Client: My target is a DUF2642 domain-containing protein from Paenibacillus, possibly just one domain of it: MNQPYAVQPQPIFEVQPFVVQALQSLLGQTLVLETPRGSVSGALKDVKPDHVVVHGTDGNLYFVAVCHIIWIMPVK

The starting binder is an antibody Fv: VH: EVQLVQSGAEVKKPGSSVKVSCKASGYPFSINLLSWVRQAPGQGLEWMGEILPIYGTTYYAQKFQGRVTITADESTSTAYMELSSLRSEDTAVYYCARLIHSENNPPYWGQGTLVTVSS VL: NFMLTQPHSVSESPGKTVTISCTRSSGSIGDFKIQWYQQRPGSAPTTVIYRNSKRPSGVPDRFSGSIDSSSNSASLTISGLKTEDEADYYCQSFDDLAAVYVFGGGTKLTVL

Co-folded model of the target and the binder:
């Protein structure tokens, strides 16, 4: 991508469509998500434009905002 | 106080369908997974599937895929499980259960619904 | 998929201690928190232990749960056994690879 003169900064709250696309490819699979408050490990149950739903290994259900995902690690 | 209150017992003929309801109260119904589990007479517990009511997202055990349909009505906090093409081996007590848990929220079970399939 | 194996039955006298095992066939028992359910005849299951060792409110402290990674098993221990403890007991885990709940086959506890 060429950015010669003016690049508007993206708001820190914008949804990242390629991250969402990657997450959609992992539906029904086990993953680890890193967030500022720690890691969430479990089965990916749903993907929405602004958040994902994970059935955690601790038995809880997590609604994780995509804008707070630092990295995604597919497991197995 | 969490409560899961199920519809009454049913007697069905082979080849028909049954739809069991489960009314939830005492917790946020829409954002919690709700499971259906059955128990044939003298047998153990068998997980059938689950729903996330806010999105209607379902997961079914492979054994029941194609015969079971789980739905939810957020406005009444009620989940439904419909099992089609009934056979005598589908005679069982059907439970709804919230199997999700957290530090101070244990799993919770409905009272069960007996479905008898007989000619 | 893995299985959870429980003894078919156990028995013990009132006032004594009984331990019910729950052995995972493959993978680690520690991968997920283990729940234990009590089911009296004609009744729905109720939670007596969840998250390996935690008791819901109203469950007596004579019920305890533990994990043993060396035998790849979970255990439910009931001390000070009472006749009212006579029931079926099921352990439960979750298979995150298959996204399904897994139940043990159940153990019938008889108090003699």
């Amino acid at each position: 991508m060429n950015q010669p003169y003016a690049v508007q900064p993206q708001p820190i709250f914008e949804v990242q469509p390629f991250v969402v696309q990657a997450l959609q490819s992992l539906l029904g699979q086990t993953l680890v998500l890193e967030t500022p408050r720690g890691s969430v490990s479990g089965a990916l149950k749903d993907v929405k434009p602004d958040h994902v739903v994970v059935h955690g290994t601790d038995g809880n259900l997590y609604f994780v905002a995509v804008c707070h995902i630092i990295w995604i690690m597919p497991v197995k | 106080e969490v409560q899961l209150v199920q519809s009454g017992a049913e007697v069905k003929k082979p080849g028909s369908s049954v739809k069991v309801s489960c009314k939830a109260s005492g917790y946020p119904f829409s954002i919690n997974l709700l499971s259906w589990v059955r128990q044939a007479p003298g047998q153990g517990l068998e997980w059938m599937g689950e729903i996330l009511p806010i999105y209607g997202t379902t997961y079914y055990a492979q054994k029941f895929q194609g015969r079971v349909t789980i739905t939810a009505d957020e406005s009444t906090s009620t989940a439904y499980m419909e099992l089609s093409s009934l056979r005598s081996e589908d005679t069982a007590v059907y439970y709804c259960a919230r199997l999700i848990h957290s530090e101070n929220n244990p799993p919770y079970w409905g009272q069960g619904t007996l479905v008898t399939v007989s000619s | 998929n893995f299985m959870l194996t429980q003894p078919h039955s156990v028995s013990e006298s009132p006032g004594k201690t009984v331990t019910i095992s729950c052995t995972r066939s493959s993978g680690s028992i520690g991968d997920f928190k283990i729940q234990w359910y009590q089911q009296r005849p004609g009744s729905a299951p109720t939670t007596v232990i969840y998250r390996n060792s935690k008791r819901p409110s109203g469950v007596p402290d004579r019920f305890s749960g533990s994990i043993d990674s060396s035998s790849n098993s979970a255990s439910l221990t009931i001390s000070g056994l009472k006749t009212e403890d006579e029931a079926d007991y099921y352990c439960q885990s979750f298979d995150d690879l298959a996204a399904v709940y897994v139940f043990g086959g159940g153990t019938k506890l008889t108090v003699l």

Where do they meet?

Consultant: On the target's strands, around Lys45, Asp46, His55, Leu61 and Phe63, and on the loop carrying Thr57 and Asp58. Target residues have no prefix, the binder's heavy and light chains take H: and L:, and numbering is sequential along each chain. Every structure and effect on binding here comes from computation rather than experiment. Each design is compared with the template, meaning the best design so far.

Client: Which better describes H:Ile100Arg, a stronger binder than the starting template or a weaker one?

Consultant: A weaker one, by prediction. In CDR-H3, H:Ile100 rests against His55, Asn60 and Leu61. The arginine design has no reliable pose, so I can only infer that a long, charged side chain suits this patch poorly.

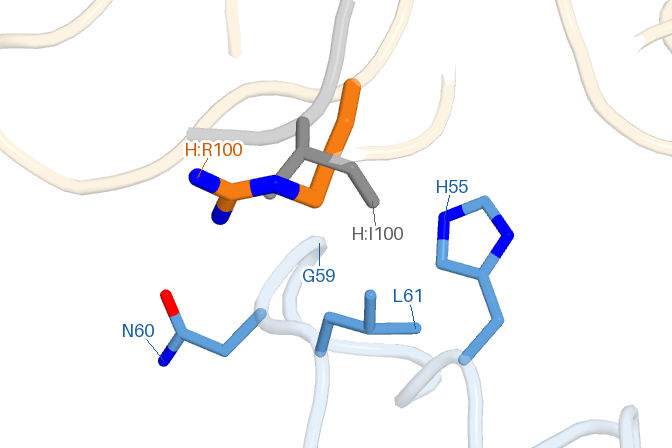
H:Ile100Arg, with the old side chain gray, the new one orange, and target residues His55, Gly59, Asn60 and Leu61 blue. The close-ups each come from a single predicted structure, whose polar contacts are dashed; the discussion ignores those that don't recur across predictions.

Client: Does H:Leu33His weaken or strengthen binding?

Consultant: It greatly weakens predicted binding. H:Leu33, in CDR-H1, makes a hydrophobic contact with Leu61. A polar ring may be a poor substitute there, though this design cannot be placed on the target with confidence.

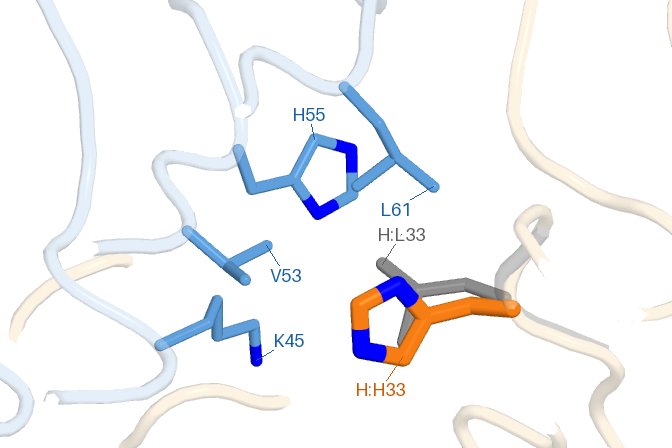
H:Leu33His with target residues Lys45, Val53, His55 and Leu61.

Client: Is H:His101Phe expected to enhance or reduce affinity?

Consultant: It is expected to do neither, so the template stays. This CDR-H3 residue lies against Gly59 and forms backbone-to-backbone hydrogen bonds with Gly59 and Asn60. Phenylalanine keeps all that and adds contact with Asp58, to no evident benefit. The backbone may matter more here than the ring.

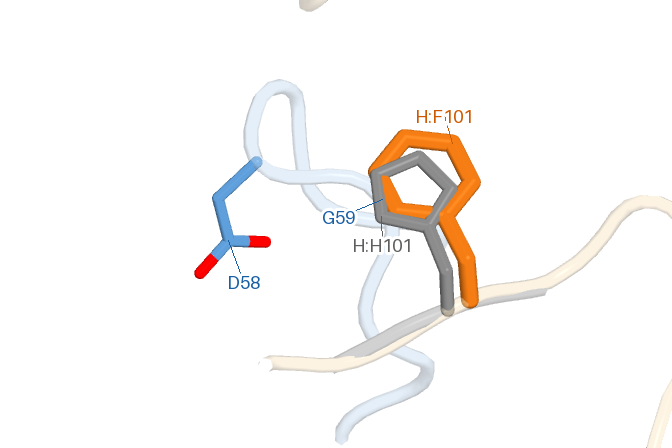
H:His101Phe beside target residues Asp58 and Gly59.

Client: Would L:Ala99Asn outcompete the template for the target?

Consultant: Yes, the prediction is that it would. The alanine, in CDR-L3, only grazes Lys45, whereas asparagine hydrogen-bonds to it. An amide oxygen is a natural acceptor for lysine's ammonium group, which probably explains the gain. This design becomes the template.

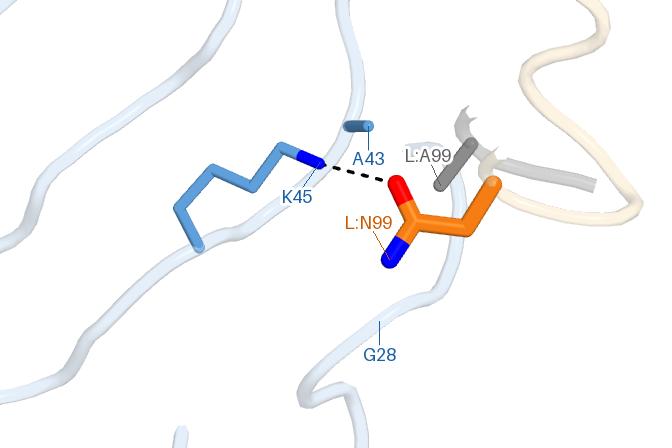
L:Ala99Asn with target residues Gly28, Ala43 and Lys45.

Client: Quick question: does H:Ile100Val with L:Phe32Ile make it bind better?

Consultant: Yes, computed binding goes up, and both mutations carry forward. H:Val100 keeps the contact with His55 but gives up Leu61. In CDR-L1, L:Ile32 only brushes Thr57, where phenylalanine packs. Elsewhere, H:Leu33 gains contact with His55 and loses Lys45, while L:Asp96 settles against Gly42 and Thr57 and loses a hydrogen bond to Thr30. Smaller side chains may let their neighbors seat better, but neither mutation can be credited alone.

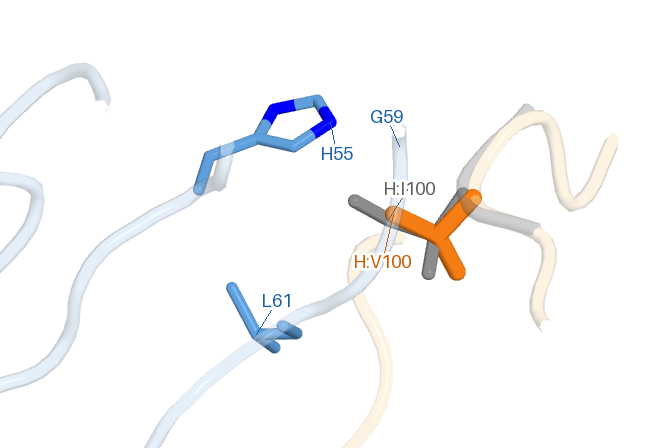
H:Ile100Val with target residues His55, Gly59 and Leu61.

Client: Is the L:Phe94Trp design a stronger or a weaker binder than the template?

Consultant: A stronger one, as modelled, and it is the new template. In CDR-L3, phenylalanine touches Ala43 and His55. Tryptophan stays against His55 and hydrogen-bonds to its backbone, so the indole NH, which phenylalanine lacks, is a likely reason. L:Asp96 also gains a hydrogen bond to Thr57, and H:Leu33 regains Lys45, although H:Leu52 leaves Phe63 and H:Tyr59 loses a bond to the Leu44 backbone.

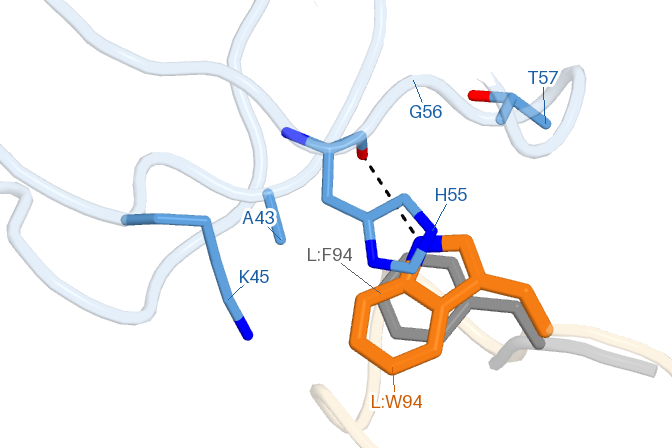
L:Phe94Trp with target residues Ala43, Lys45, His55 and Thr57.

Client: Do H:Tyr55Asp and H:His101Thr together weaken or strengthen binding?

Consultant: They weaken it in the prediction. H:Tyr55, in CDR-H2, lies across Asp46, Lys48 and His51 and hydrogen-bonds to His51. Aspartate makes a salt bridge with Lys48 but puts negative charge near Asp46, and H:Thr57 loses its hold on that residue. H:Thr101 bonds through its backbone to Gly59 and Asn60 but no longer packs against Gly59, and L:Arg51 gains a salt bridge with Asp58. Repulsion and lost packing may outweigh the new salt bridges.

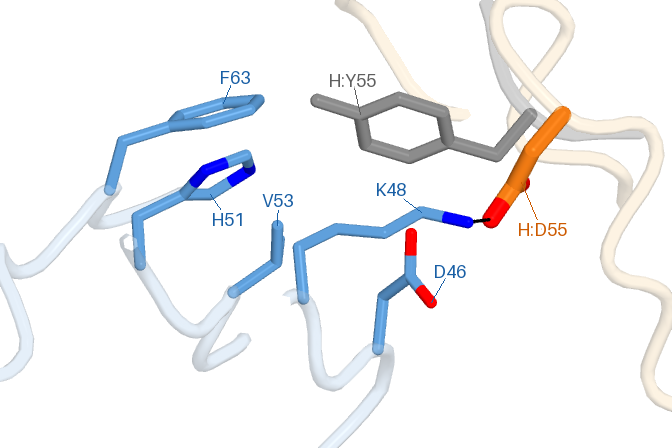
H:Tyr55Asp with target residues Asp46, Lys48 and His51.

Client: Is H:His101Gln plus L:Trp94Tyr expected to be affinity-enhancing or affinity-reducing?

Consultant: Expected to be reducing. Glutamine keeps the backbone bond to Gly59 and exchanges the packing there for a hydrogen bond to the Asp58 backbone. Tyrosine still touches His55 but bonds to Lys45 instead of the His55 backbone. H:Val100 loses His55 and H:Leu33 loses Lys45, while H:Tyr59 regains its bond to Leu44. A looser fit around His55 could be responsible, but this pair does not separate the mutations.

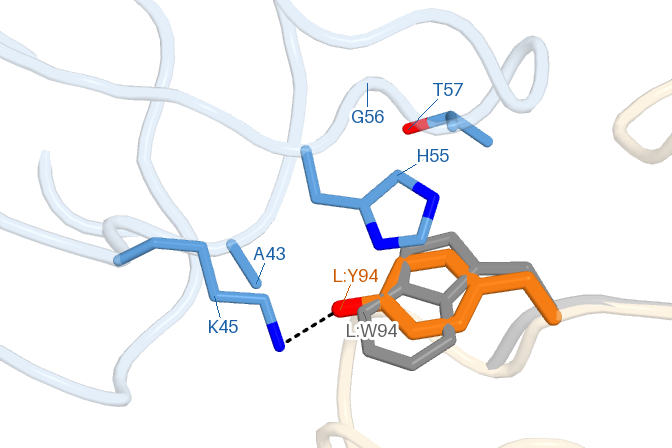
L:Trp94Tyr with target residues Ala43, Lys45 and His55.

Client: Would a design with L:Asp31Glu and L:Tyr101Leu outcompete the template?

Consultant: No, it is predicted to lose by a wide margin. Either acid at L:31, in CDR-L1, hardly reaches Thr57. L:Tyr101, in CDR-L3, sits against His55, whereas leucine finds no lasting contact. L:Leu97 picks up Lys76, and H:Leu33 loses Lys45. I suspect the missing aromatic ring, though that change is not isolated.

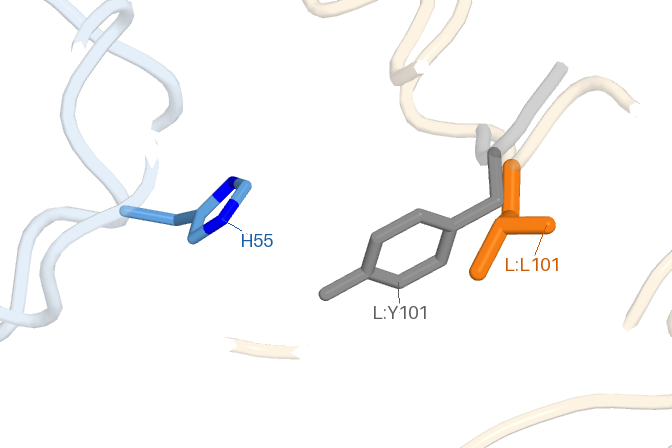
L:Tyr101Leu beside target residue His55.

Client: Briefly, does H:Glu50Thr with L:Trp94Gln improve binding?

Consultant: No, predicted binding is far worse. In the template, H:Glu50 of CDR-H2 forms a salt bridge with Lys45, and L:Trp94 holds His55. This design removes both the charge and the indole, and either loss could be costly. Its pose is too uncertain to describe new contacts.

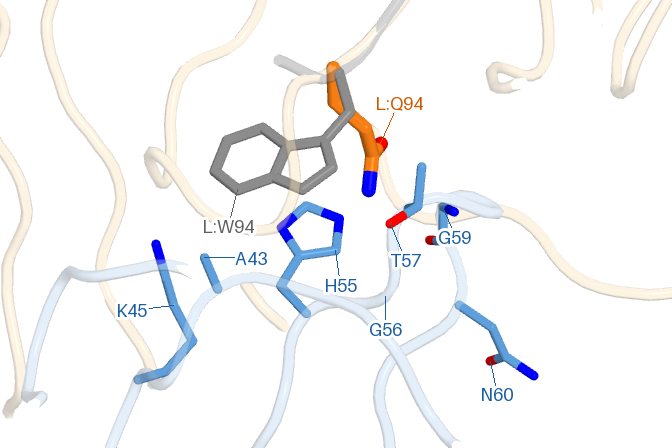
L:Trp94Gln laid onto the template's pose, with target residues Lys45, His55, Gly56 and Thr57.

Client: Which describes H:Tyr55Ala with L:Tyr101Phe, stronger than the template or weaker?

Consultant: Much weaker, as computed. Alanine touches Asp46 but loses Lys48 and His51, hydrogen bond included. H:Thr57 also loses its bond to Asp46, and L:Trp94 meets Lys45 as H:Leu33 leaves it. Because L:Phe101 still rests on His55, the alanine looks the likelier cause, but the missing hydroxyl at L:101 may contribute.

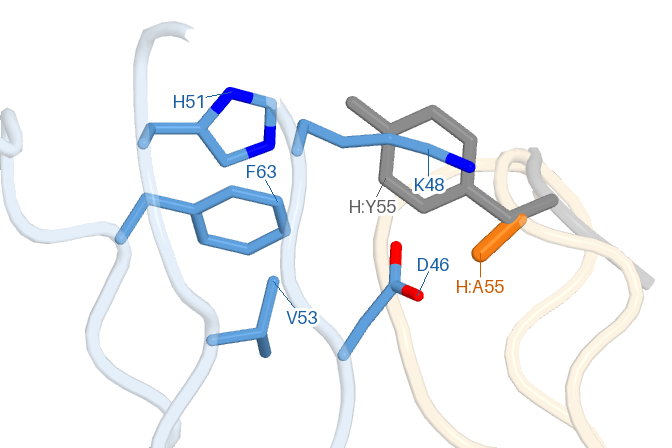
H:Tyr55Ala with target residues Asp46, Lys48 and His51.

Client: Does L:Lys33Ser weaken or strengthen binding?

Consultant: It weakens modelled binding. Both residues contact Asp58 from CDR-L1, but with serine, L:Asp96 loses its hydrogen bond to Thr57. Lysine's positive charge may also suit the acidic Asp58, even without a salt bridge.

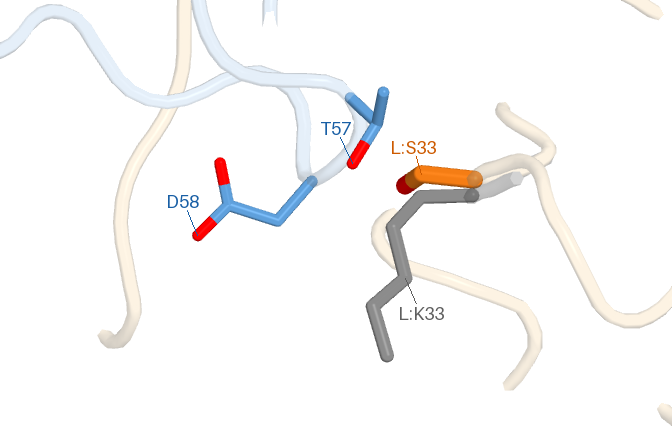
L:Lys33Ser beside target residues Thr57 and Asp58.

Client: Should I expect H:Val100Asn with L:Leu97Gln to enhance or reduce affinity?

Consultant: Expect neither, so the template is unchanged. Valine packs against His55, while asparagine only skims His55, Gly59 and Leu61, and H:Leu33 loses Lys45. In CDR-L3, L:Gln97 keeps leucine's packing and backbone hydrogen bond with Thr30. At least in combination, both positions seem to tolerate a neutral polar residue of similar size.

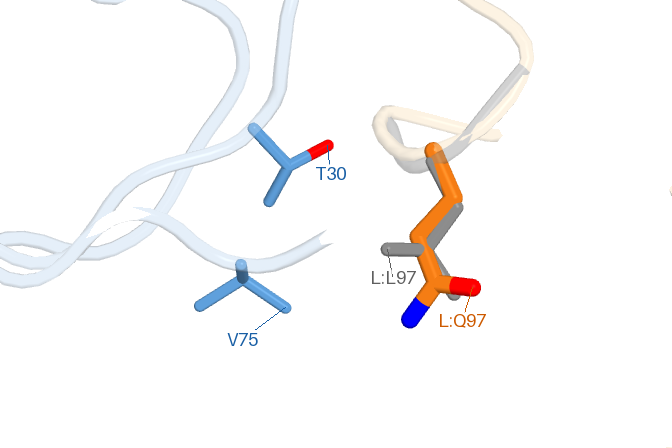
L:Leu97Gln with target residues Thr30 and Val75.

Client: Would H:Tyr55Trp with L:Leu97Tyr outcompete the template?

Consultant: No, it would be expected to lose. Tryptophan covers Asp46, Lys48 and His51 as tyrosine does, but without the hydrogen bond to His51. L:Tyr97 keeps the backbone bond to Thr30, adds one to Lys76, and shifts its packing from Thr30 to Lys76. The cost could lie in that shift or in the lost His51 bond.

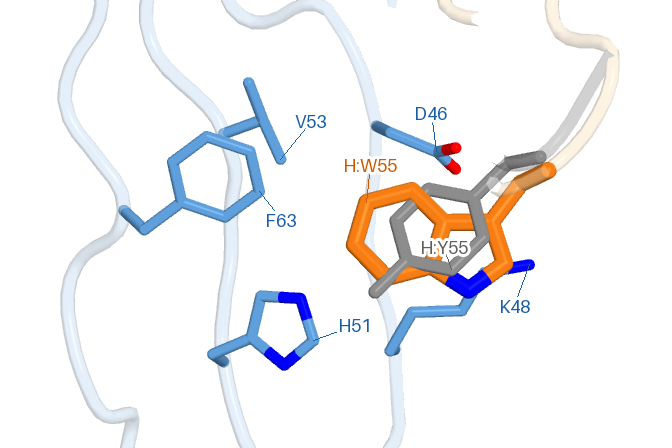
H:Tyr55Trp with target residues Asp46, Lys48 and His51.

Client: Quick question: do L:Asp31Gly and L:Tyr101Arg make it bind better?

Consultant: No, it is predicted to bind far worse, and no dependable pose emerges. L:Asp31 has only a glancing contact with Thr57, while L:Tyr101 lies on His55. Arginine may be unwelcome near His55 and the positive Lys45, or glycine may loosen CDR-L1, but both ideas are inference.

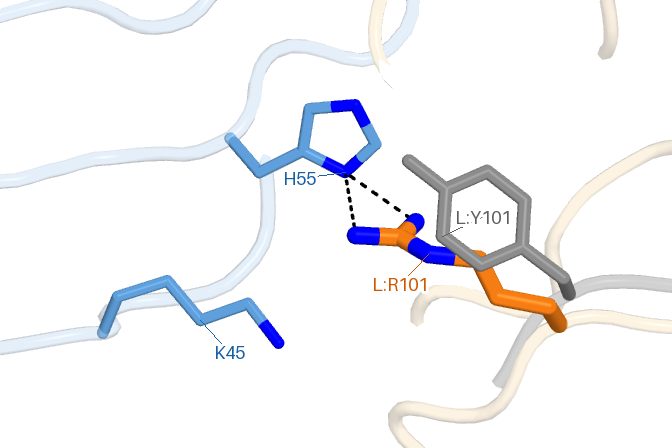
L:Tyr101Arg with target residues Lys45 and His55.

Client: Is the H:Ile31Leu design stronger or weaker than the template?

Consultant: Neither; its predicted binding is equivalent, and isoleucine stays. Both isomers lean on Phe63 from CDR-H1, which suggests that this hydrophobic contact is not particular about branching.

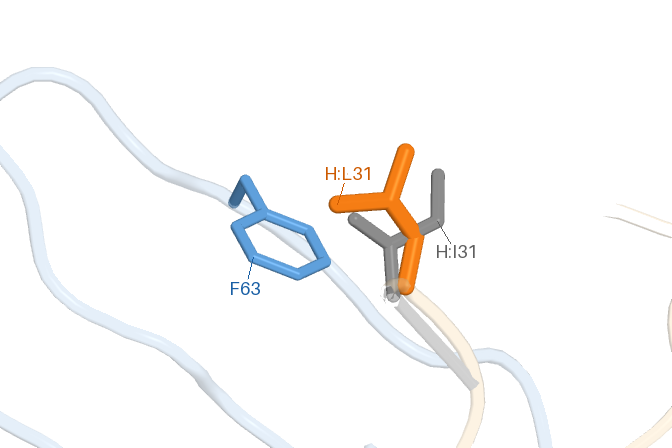
H:Ile31Leu beside target residue Phe63.

Client: Does H:Tyr59Leu with L:Asn99Pro weaken or strengthen binding?

Consultant: It weakens computed binding. H:Tyr59, in CDR-H2, contacts Gly28 and Lys45 and hydrogen-bonds to the Lys45 backbone, while leucine scarcely reaches that lysine. Proline gives up asparagine's bond to Lys45 and just brushes Gly28 and Ala43. H:Leu52 regains Phe63, but H:Thr57 loses packing with Asp46, and L:Leu97 its backbone bond to Thr30. Each mutation takes a partner from Lys45, so they may share the cost.

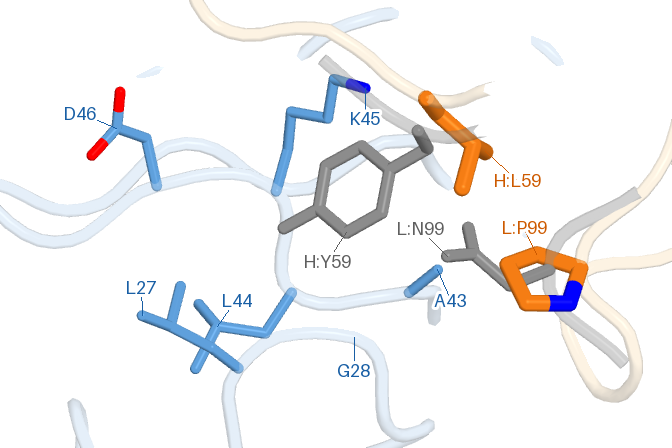
H:Tyr59Leu and L:Asn99Pro with target residues Gly28, Ala43, Lys45 and Asp46.

Client: Is L:Trp94Tyr alone expected to enhance or reduce affinity?

Consultant: Expected to reduce it. Tyrosine packs against Ala43 and His55 and bonds to Lys45, but lacks tryptophan's bond to the His55 backbone. H:Leu33 also loses Lys45, and L:Asp96 its bond to Thr57. So this mutation is costly even without H:His101Gln, which supports the idea that the indole's hydrogen bond matters.

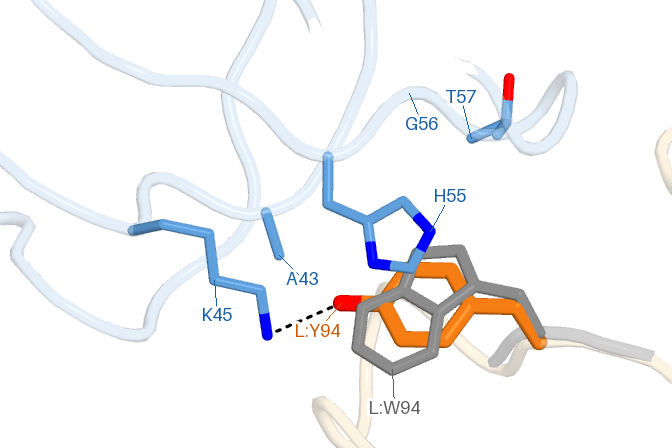
L:Trp94Tyr with target residues Ala43, Lys45, His55 and Thr57.

Client: Which design comes out best overall?

Consultant: The one carrying H:Ile100Val, L:Phe32Ile, L:Phe94Trp and L:Ala99Asn. It is predicted to bind far better than the start, and its interface is modelled with confidence. Its sequence is: VH: EVQLVQSGAEVKKPGSSVKVSCKASGYPFSINLLSWVRQAPGQGLEWMGEILPIYGTTYYAQKFQGRVTITADESTSTAYMELSSLRSEDTAVYYCARLVHSENNPPYWGQGTLVTVSS VL: NFMLTQPHSVSESPGKTVTISCTRSSGSIGDIKIQWYQQRPGSAPTTVIYRNSKRPSGVPDRFSGSIDSSSNSASLTISGLKTEDEADYYCQSWDDLANVYVFGGGTKLTVL

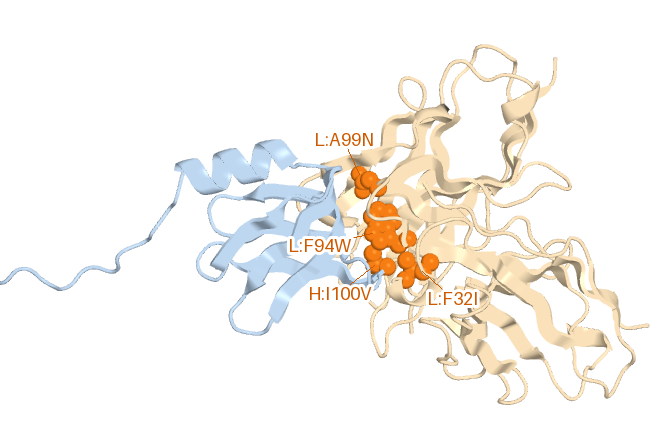
The whole final complex, with the target pale blue, the binder pale orange, and side chains that differ from the start as orange spheres.

Client: So what does this target want from a binder?

Consultant: The predictions favor aromatic rings around His55 and polar partners around Lys45. At His55, that means L:Trp94, which reaches the backbone and beats both phenylalanine and tyrosine, alongside L:Tyr101. At Lys45, it means the amide of L:Asn99, the acid of H:Glu50 and the ring and hydroxyl of H:Tyr59. Hydrophobic H:Leu33 touches both target residues and Leu61. To either side, the predictions favor H:Tyr55, which covers Asp46 and Lys48 while bonding to His51, and L:Lys33 beside Asp58. The cases for H:Glu50, H:Tyr55, H:Tyr59 and L:Tyr101 rest on paired mutations, so they are less certain.

There appears to be more freedom at H:31, where either leucine or isoleucine serves, and at H:101 and L:97, which hydrogen-bond through their backbones. A compact, neutral residue at H:100 is favored in company with L:Ile32.

The predictions argue against arginine at H:100, histidine at H:33, an acid or a very small residue at H:55, and giving up the ring at L:94 or L:101. Judge any new contact by what it displaces, since several designs gain a hydrogen bond or salt bridge and still fall in predicted binding.